Biochemist: A tryptophan, followed directly by a lysine, marks the helical part of the site on our target, a DUF7718 domain-containing protein. The binder is a nanobody, numbered sequentially rather than by an antibody scheme.

Target: MSATEYVVPLGENARKRHYHESEKGKITAFVVQLEVFVNDQWREVIRYDSAHGFAHMDRYYLDGRKVKKDLNLDLSEALTLADEDIKENWKAYQRVFLEGR

Starting nanobody: EVQLVESGGGLVQPGGSLRLSCAASGFNFSIAYMSWVRQAPGKGLEWVADINAGTDETYYVDSVKGRFTISRDNAKKSLYLQMNSLRAEDTAVYYCARITSSDEDLDNYGHRGQGTLVTVSS

Co-folded model of the target and the binder:
């Protein structure tokens, strides 16, 4: 079993947190999430993970609203999508979280 | 290579409807944050509508709320704008835009197609 964890600064008040485990070249678990800094704390904005053995996405909003989506992808595909989604969209996710659009 | 091709513009009378389409290729459309923007004669770009990836949330400039509907079809890699109750002030070139965090400023809309002209006139 191999585990990898790292945090990538994306901008002044935004970062990606990445965690995955692998066995024999296959992804067995992951968490990838966007965090933004607001009111002196880091808040989760979007989280991709493999809890319960399936890939899901949770989307969070400043007003407390939460949306959940099952991804219907294998774990390796979902991990790749999660990293790509956050790389491409973190500014838009941050803007929606802080400003509503 | 990234391509965005708008279509569906034309001449329509006030009160009429048009449906704009945008064909996308060269990027992962299913995760793309997409917008419609427009440019009226002699004016700068105006944001019209956004659609989020994954959550189907939509946002509109106040002047089009209740009249325009943005939608997407990820299987066809296509973005749409249904425009109802059209007014003369909606006359513009309409552009499909991909929003990406690789841009310094999300509001420059530099990743857009060539546009499709909508003219609303008696």
């Amino acid at each position: 079993m191999s585990a990898t964890e790292y945090v990538v600064p994306l901008g002044e008040n935004a970062r990606k947190r990445h965690y995955h485990e692998s066995e024999k070249g296959k992804i067995t678990a992951f968490v990838v999430q966007l965090e933004v800094f607001v009111n002196d704390q880091w808040r989760e904005v979007i989280r991709y993970d493999s809890a319960h053995g399936f890939a899901h996405m949770d989307r969070y909003y400043l007003d407390g609203r939460k949306v959940k989506k099952d991804l219907n992808l294998d774990l390796s595909e979902a991990l790749t999508l999660a990293d790509e989604d956050i790389k491409e969209n973190w500014k838009a996710y941050q803007r929606v979280f802080l400003e509503g659009r | 290579e990234v391509q965005l091709v708008e279509s569906g513009g034309g001449l329509v009378q006030p009160g009429g409807s048009l449906r704009l389409s945008c064909a996308a290729s060269g990027f992962n459309f299913s995760i793309a944050y997409m917008s419609w923007v427009r440019q009226a004669p002699g004016k700068g770009l105006e944001w019209v509508a956004d659609i989020n990836a994954g959550t189907d949330e939509t946002y509109y400039v106040d002047s089009v709320k209740g009249r325009f509907t943005i939608s997407r079809d990820n299987a066809k890699k296509s973005l749409y704008l249904q425009m109802n109750s059209l007014r003369a002030e909606d006359t513009a070139v309409y552009y499909c835009a991909r929003i990406t965090s690789s841009d310094e400023d999300l509001d420059n809309y530099g990743h857009r197609g060539q546009g499709t002209l909508v003219t609303v006139s008696s």

How should I read the outcomes?

Structural biologist: Both the structures and the binding changes are computed, not measured. Each step is compared with the parent, the best design so far. Substitutions are in the binder, and the contact partners I name belong to the target.

Biochemist: What happens with E57R and Y59H in CDR2, plus L106I in CDR3?

Structural biologist: Predicted binding is greatly reduced. In the parent, E57 hydrogen-bonds to target Y61, Y59 lies against V96 and R101, and L106 against K91, A92 and R95. The variant cannot be placed reliably, so its contacts are unknown.

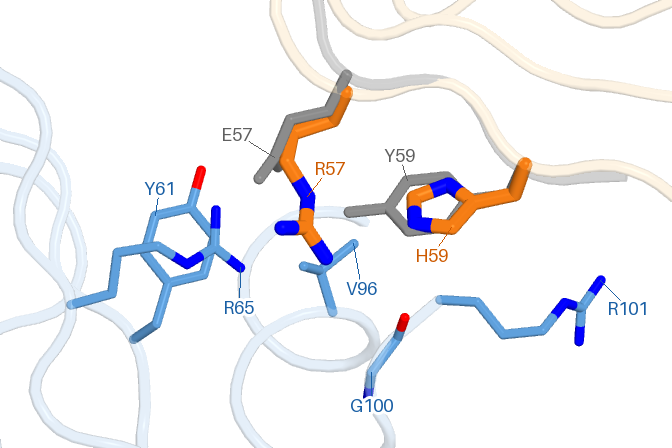
E57R and Y59H overlaid on the parent's pose near target Y61, V96 and R101, with old side chains gray, new ones orange and target residues blue. Dashes in these pictures mark polar contacts in a single prediction; the text follows the consensus of the predictions, so the two can differ.

Biochemist: And I31S, Y59Q and S101V?

Structural biologist: They are predicted to be very harmful, leaving no dependable pose. The parent's I31, in CDR1, touches target L81 and E84, while S101 hydrogen-bonds to the backbone of E88, W90 and K91. Valine has no hydroxyl to offer, though any of the substitutions could contribute.

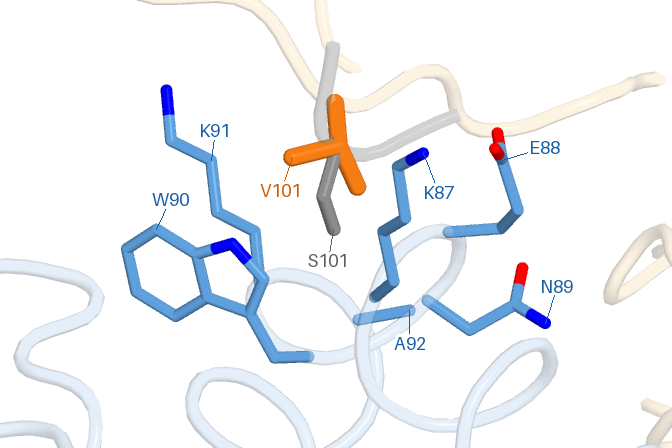
S101V beside target E88, W90 and K91.

Biochemist: What about S101P, E104M and L106F?

Structural biologist: That variant underperforms badly in silico, and its placement is uncertain. All the original residues contact target K91. Proline lacks both serine's hydroxyl and its backbone NH, which may undo the hydrogen bonding there.

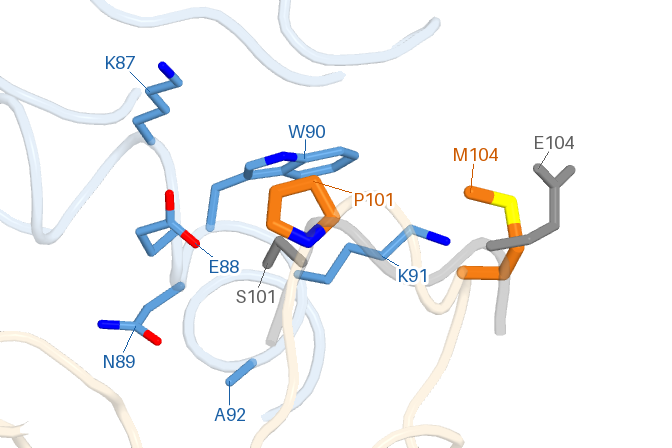
S101P and E104M near target E88, W90 and K91.

Biochemist: What does N52F do alone?

Structural biologist: Predicted binding is improved, and this becomes the parent. Asparagine only grazes target R59, whereas phenylalanine settles against A92, Y93 and V96, plausibly burying a hydrophobic patch. Binder D56 also gains a salt bridge to K69, while L106 leaves A92.

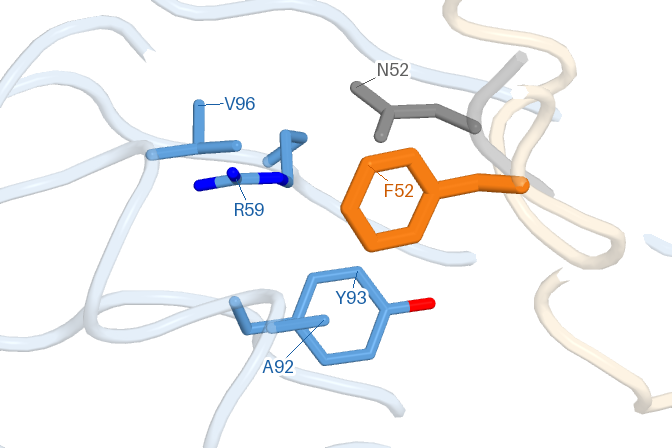
N52F with target R59, A92, Y93 and V96.

Biochemist: How about T55W, E57Q and Y59E?

Structural biologist: They are predicted to destabilize the complex severely. W55 reaches target Y48, L71 and L81 but gives up threonine's contacts with R59 and Y93. Q57 loses a salt bridge to target R59, and E59 trades V96 and R101 for Y61. The new contacts apparently cannot replace the old.

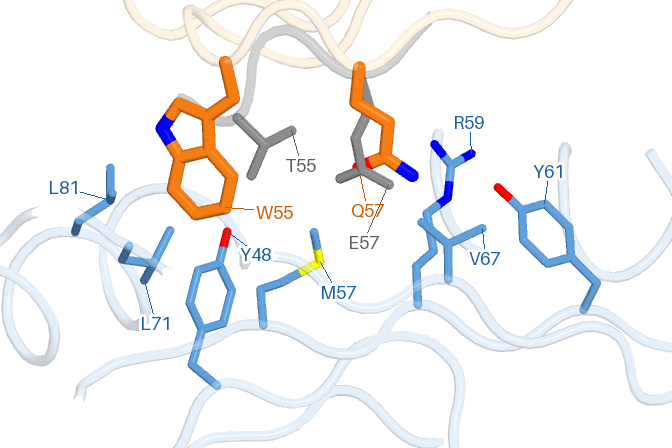
T55W and E57Q near target Y48, R59 and Y61, with the parent overlaid on the new pose.

Biochemist: And E57D, Y59K and R98P?

Structural biologist: The set is predicted to be highly deleterious, and no credible pose emerges. Proline cannot make R98's salt bridge to target E88, aspartate may fall short of R59, and lysine may repel R101.

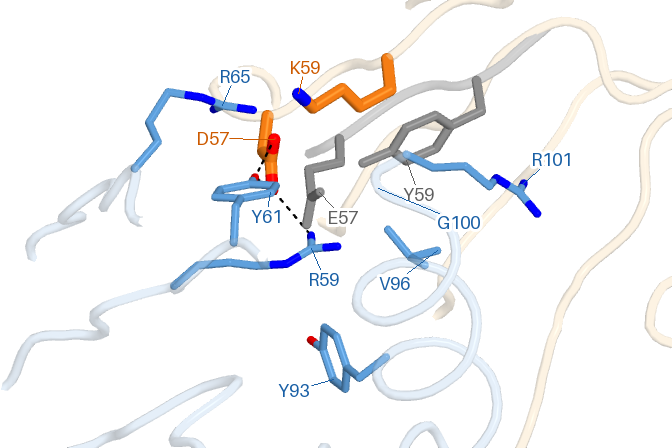
E57D and Y59K near target R59, Y61 and R101.

Biochemist: What about S101L by itself?

Structural biologist: Predicted binding is sharply reduced, with no trustworthy pose. This step isolates the serine: leucine probably crowds the target backbone around E88, W90 and K91 while removing the hydroxyl that bonds to it.

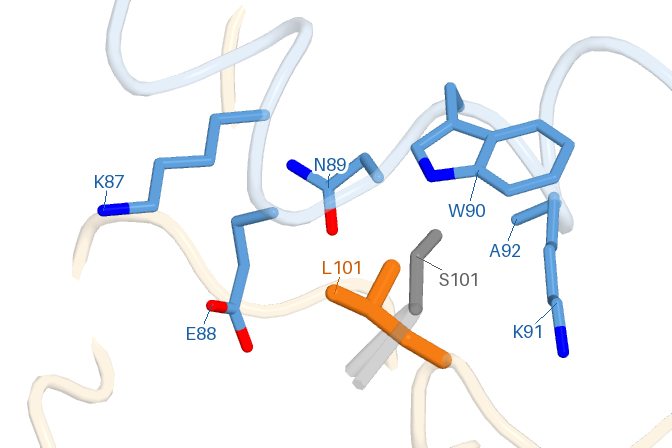
S101L beside target E88, W90 and K91.

Biochemist: And E57Y by itself?

Structural biologist: It underperforms heavily in silico. Tyrosine abandons target R59 and Y61 for M57, V67, K68 and K69. The binder shifts, and its F52 comes off A92 and V96, suggesting that glutamate helps hold CDR2 in register.

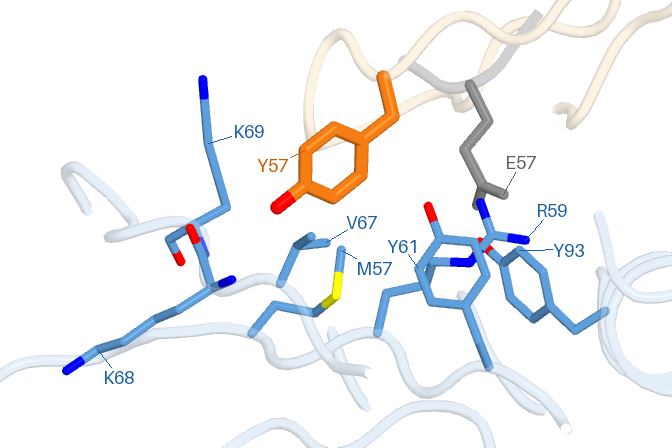
E57Y among target M57, R59, Y61 and K69.

Biochemist: What if Y33L and T55Y accompany E57Y?

Structural biologist: Predicted binding is reduced. L33 only brushes target A92, where tyrosine rests in the parent. Y55 finds no lasting partner, and Y57 meets M57 and R59 without a salt bridge. Binder W47 and D50 also lose target R101.

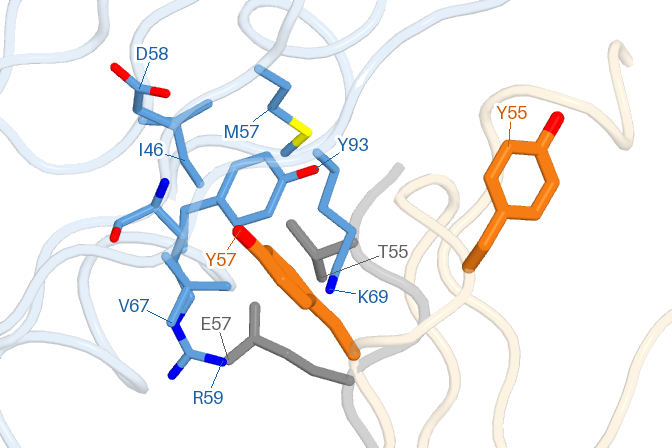
E57Y and T55Y near target M57, R59 and Y93.

Biochemist: How do Y33R, D56E and Y59F fare?

Structural biologist: They are predicted to be very harmful. E56 keeps the bridge to target K69, but F59 loses R101, and R33 sits near R95, where like charges probably repel. Binder R98's bridge to E88 also disappears.

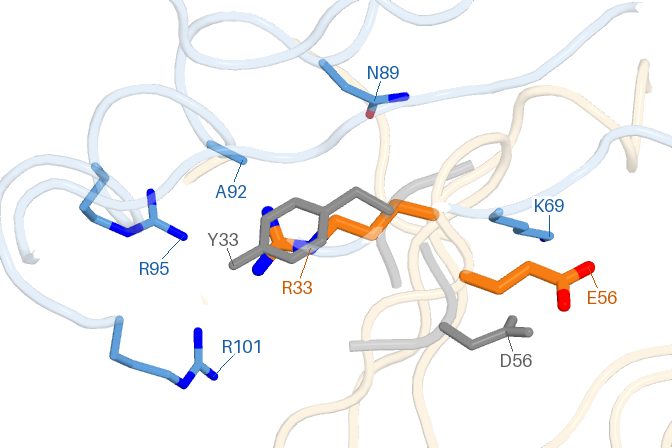
Y33R and D56E with target K69, A92 and R95.

Biochemist: And I31H, A53E and R98L?

Structural biologist: Predicted binding is greatly reduced, and the pose is unresolved. A53 hardly meets the target in the parent, so I suspect the loss of I31's packing on L81, E84 and E88, or of R98's salt bridge.

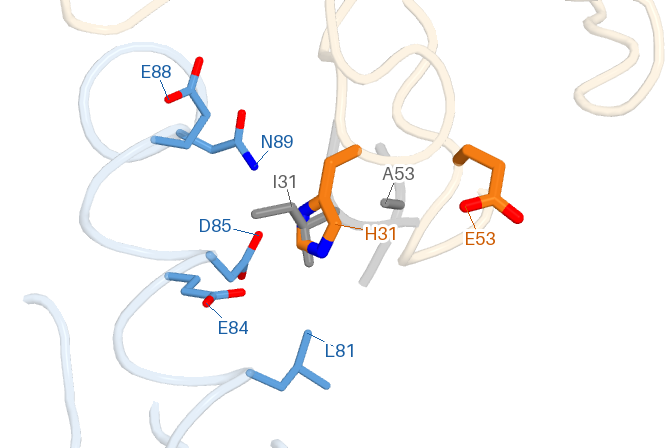
I31H and A53E with target L81, E84 and E88.

Biochemist: What comes of F52L, A53L and G54L?

Structural biologist: The trio outperforms the parent in silico and is carried forward. L54 adds packing against target Y48 and D85 while keeping the backbone hydrogen bond to K69. L52 retains only Y93, L53 has no consistent contact, and D56 loses its bridge. Filling the space beside glycine may outweigh the losses, but this step does not isolate it.

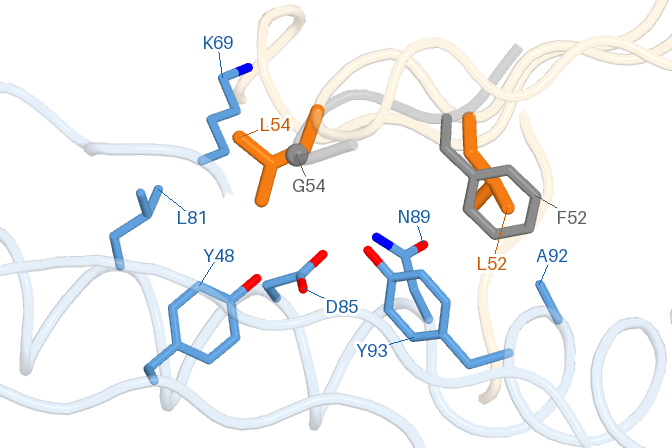
G54L and F52L with target Y48, D85 and Y93.

Biochemist: What about I31L, E57V and E104R?

Structural biologist: They are predicted to destabilize the complex strongly. The pose moves, L31 loses target L81, E84 and N89, and V57 exchanges R59 and Y61 for M57 and K69. Binder position 104 makes little contact either way, so the other substitutions look more responsible.

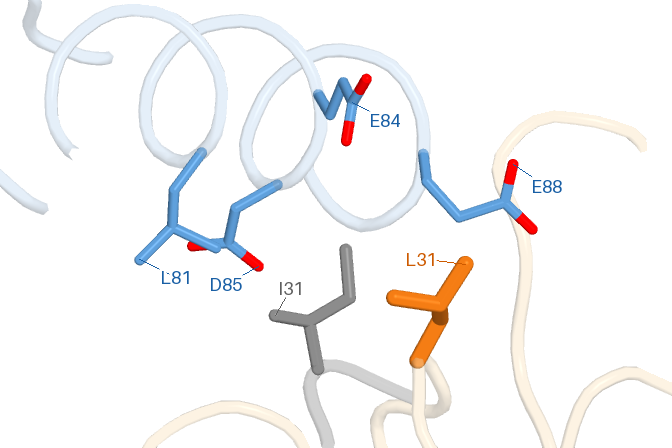
I31L near target L81, E84 and E88.

Biochemist: And S101N, L106P and Y109F?

Structural biologist: That combination is predicted to be deleterious. N101 still bonds to the target backbone, but P106 loses K91 and R95, and F109 loses a faint contact with R101. Binder D107's bridges to R95 and R101 vanish too, perhaps because proline reshapes the loop.

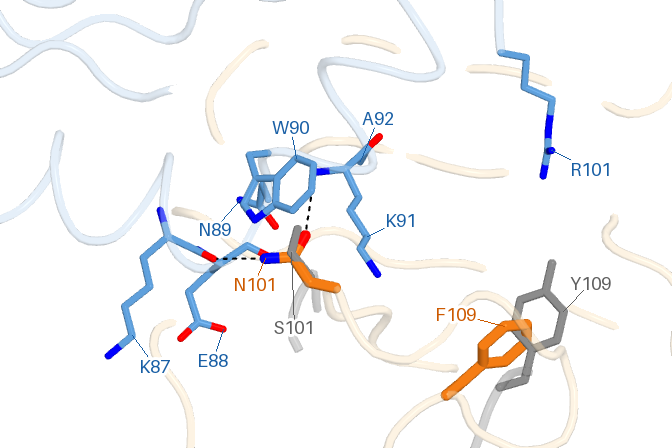
S101N and Y109F with target E88, K91 and R101.

Biochemist: How about S101T, D103F and L106Y?

Structural biologist: This variant underperforms in silico. T101 keeps its hydrogen bonds to target E88 but not those to W90 and K91, and F103 loses a backbone bond to K91. Y106 swaps R95 packing for a bond to A92's backbone. New bonds to E88 from binder T100 and S102 seem insufficient to compensate.

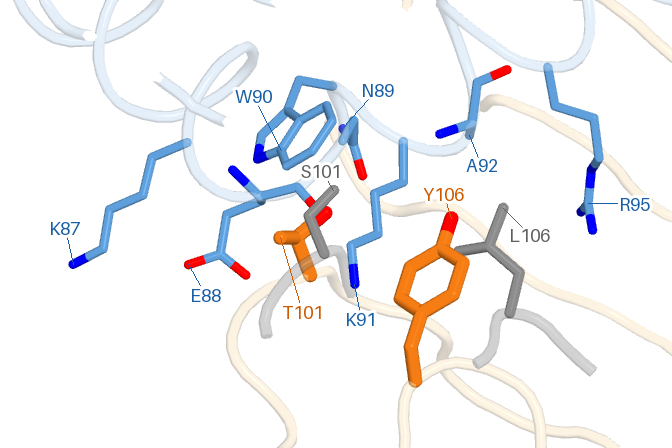
S101T and L106Y near target E88, K91, A92 and R95.

Biochemist: What do L52F, L54V and R98Y do?

Structural biologist: They are predicted to be beneficial, giving a new parent. F52 regains target A92 and V96, V54 keeps Y48 and D85, and Y98 replaces the salt bridge to E88 with a hydrogen bond. Binder I31, T55 and D56 recover contacts with E88, M57 and K69, respectively, although D107 loses R101. No single substitution can claim the gain.

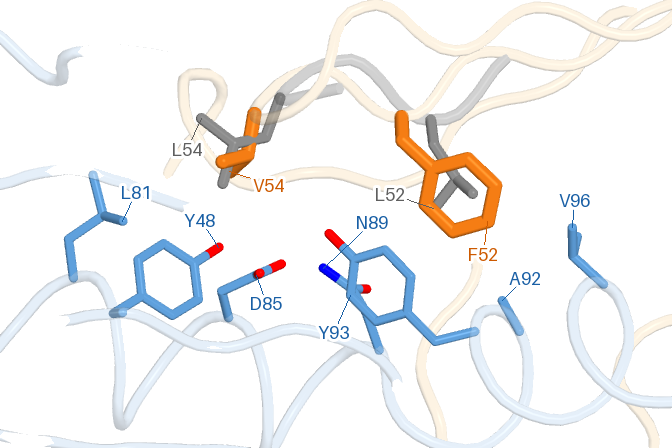
L54V and L52F with target Y48, D85, A92, Y93 and V96.

Biochemist: And Y33R, F52V and Y109N?

Structural biologist: Predicted binding is drastically reduced, without a reliable pose. The parent's Y33 rests on target A92 and hydrogen-bonds to R95, so arginine may again bring repulsion. Valine would also cover less surface than F52.

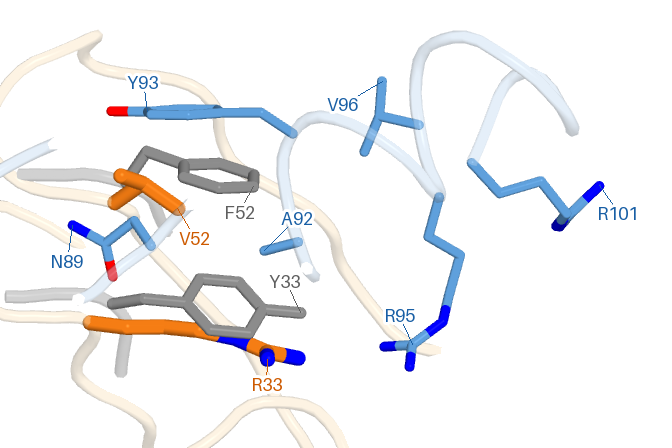
Y33R and F52V near target A92, Y93, R95 and V96.

Biochemist: What does the reversion F52N do?

Structural biologist: Predicted binding is essentially unchanged, so the parent stays. Asparagine replaces the ring's packing with a hydrogen bond to target Y93. Binder T100 and Y109 gain bonds to E88 and R101, while N28, Y33 and V54 lose contacts. Phenylalanine's earlier advantage therefore seems to depend on its surroundings.

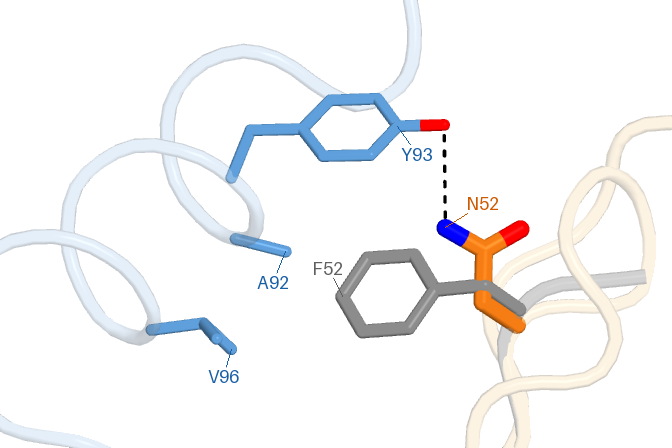
F52N beside target A92, Y93 and V96.

Biochemist: Which design is best overall?

Structural biologist: The one carrying N52F, A53L, G54V and R98Y. It far outperforms the start in silico, and its interface is predicted with confidence.

Final nanobody: EVQLVESGGGLVQPGGSLRLSCAASGFNFSIAYMSWVRQAPGKGLEWVADIFLVTDETYYVDSVKGRFTISRDNAKKSLYLQMNSLRAEDTAVYYCAYITSSDEDLDNYGHRGQGTLVTVSS

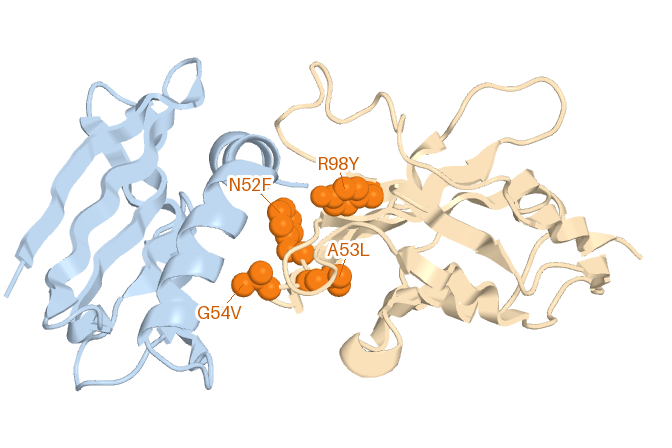
The whole final complex, with the target pale blue, the binder pale orange and side chains that differ from the start as orange spheres.

Biochemist: So what does this target want from a binder?

Structural biologist: The predictions favor a small hydroxyl side chain, serine, at binder 101 against the backbone around target W90, and glutamate at 57 to pair with target R59 and Y61. Single substitutions support both. They also favor a hydrophobic valine or leucine at 54, against Y48 and D85, though only as part of combined changes. Position 52 suits phenylalanine, but asparagine does about as well in the final setting.

With less certainty, they favor keeping I31, Y33, Y59 and L106 for packing along the target's helical face, and a hydrogen-bond donor, tyrosine or arginine, at 98 for E88. They argue against bulk at 101, losing the glutamate at 57, positive charge at 33 beside target R95, and probably prolines at CDR3's contact positions.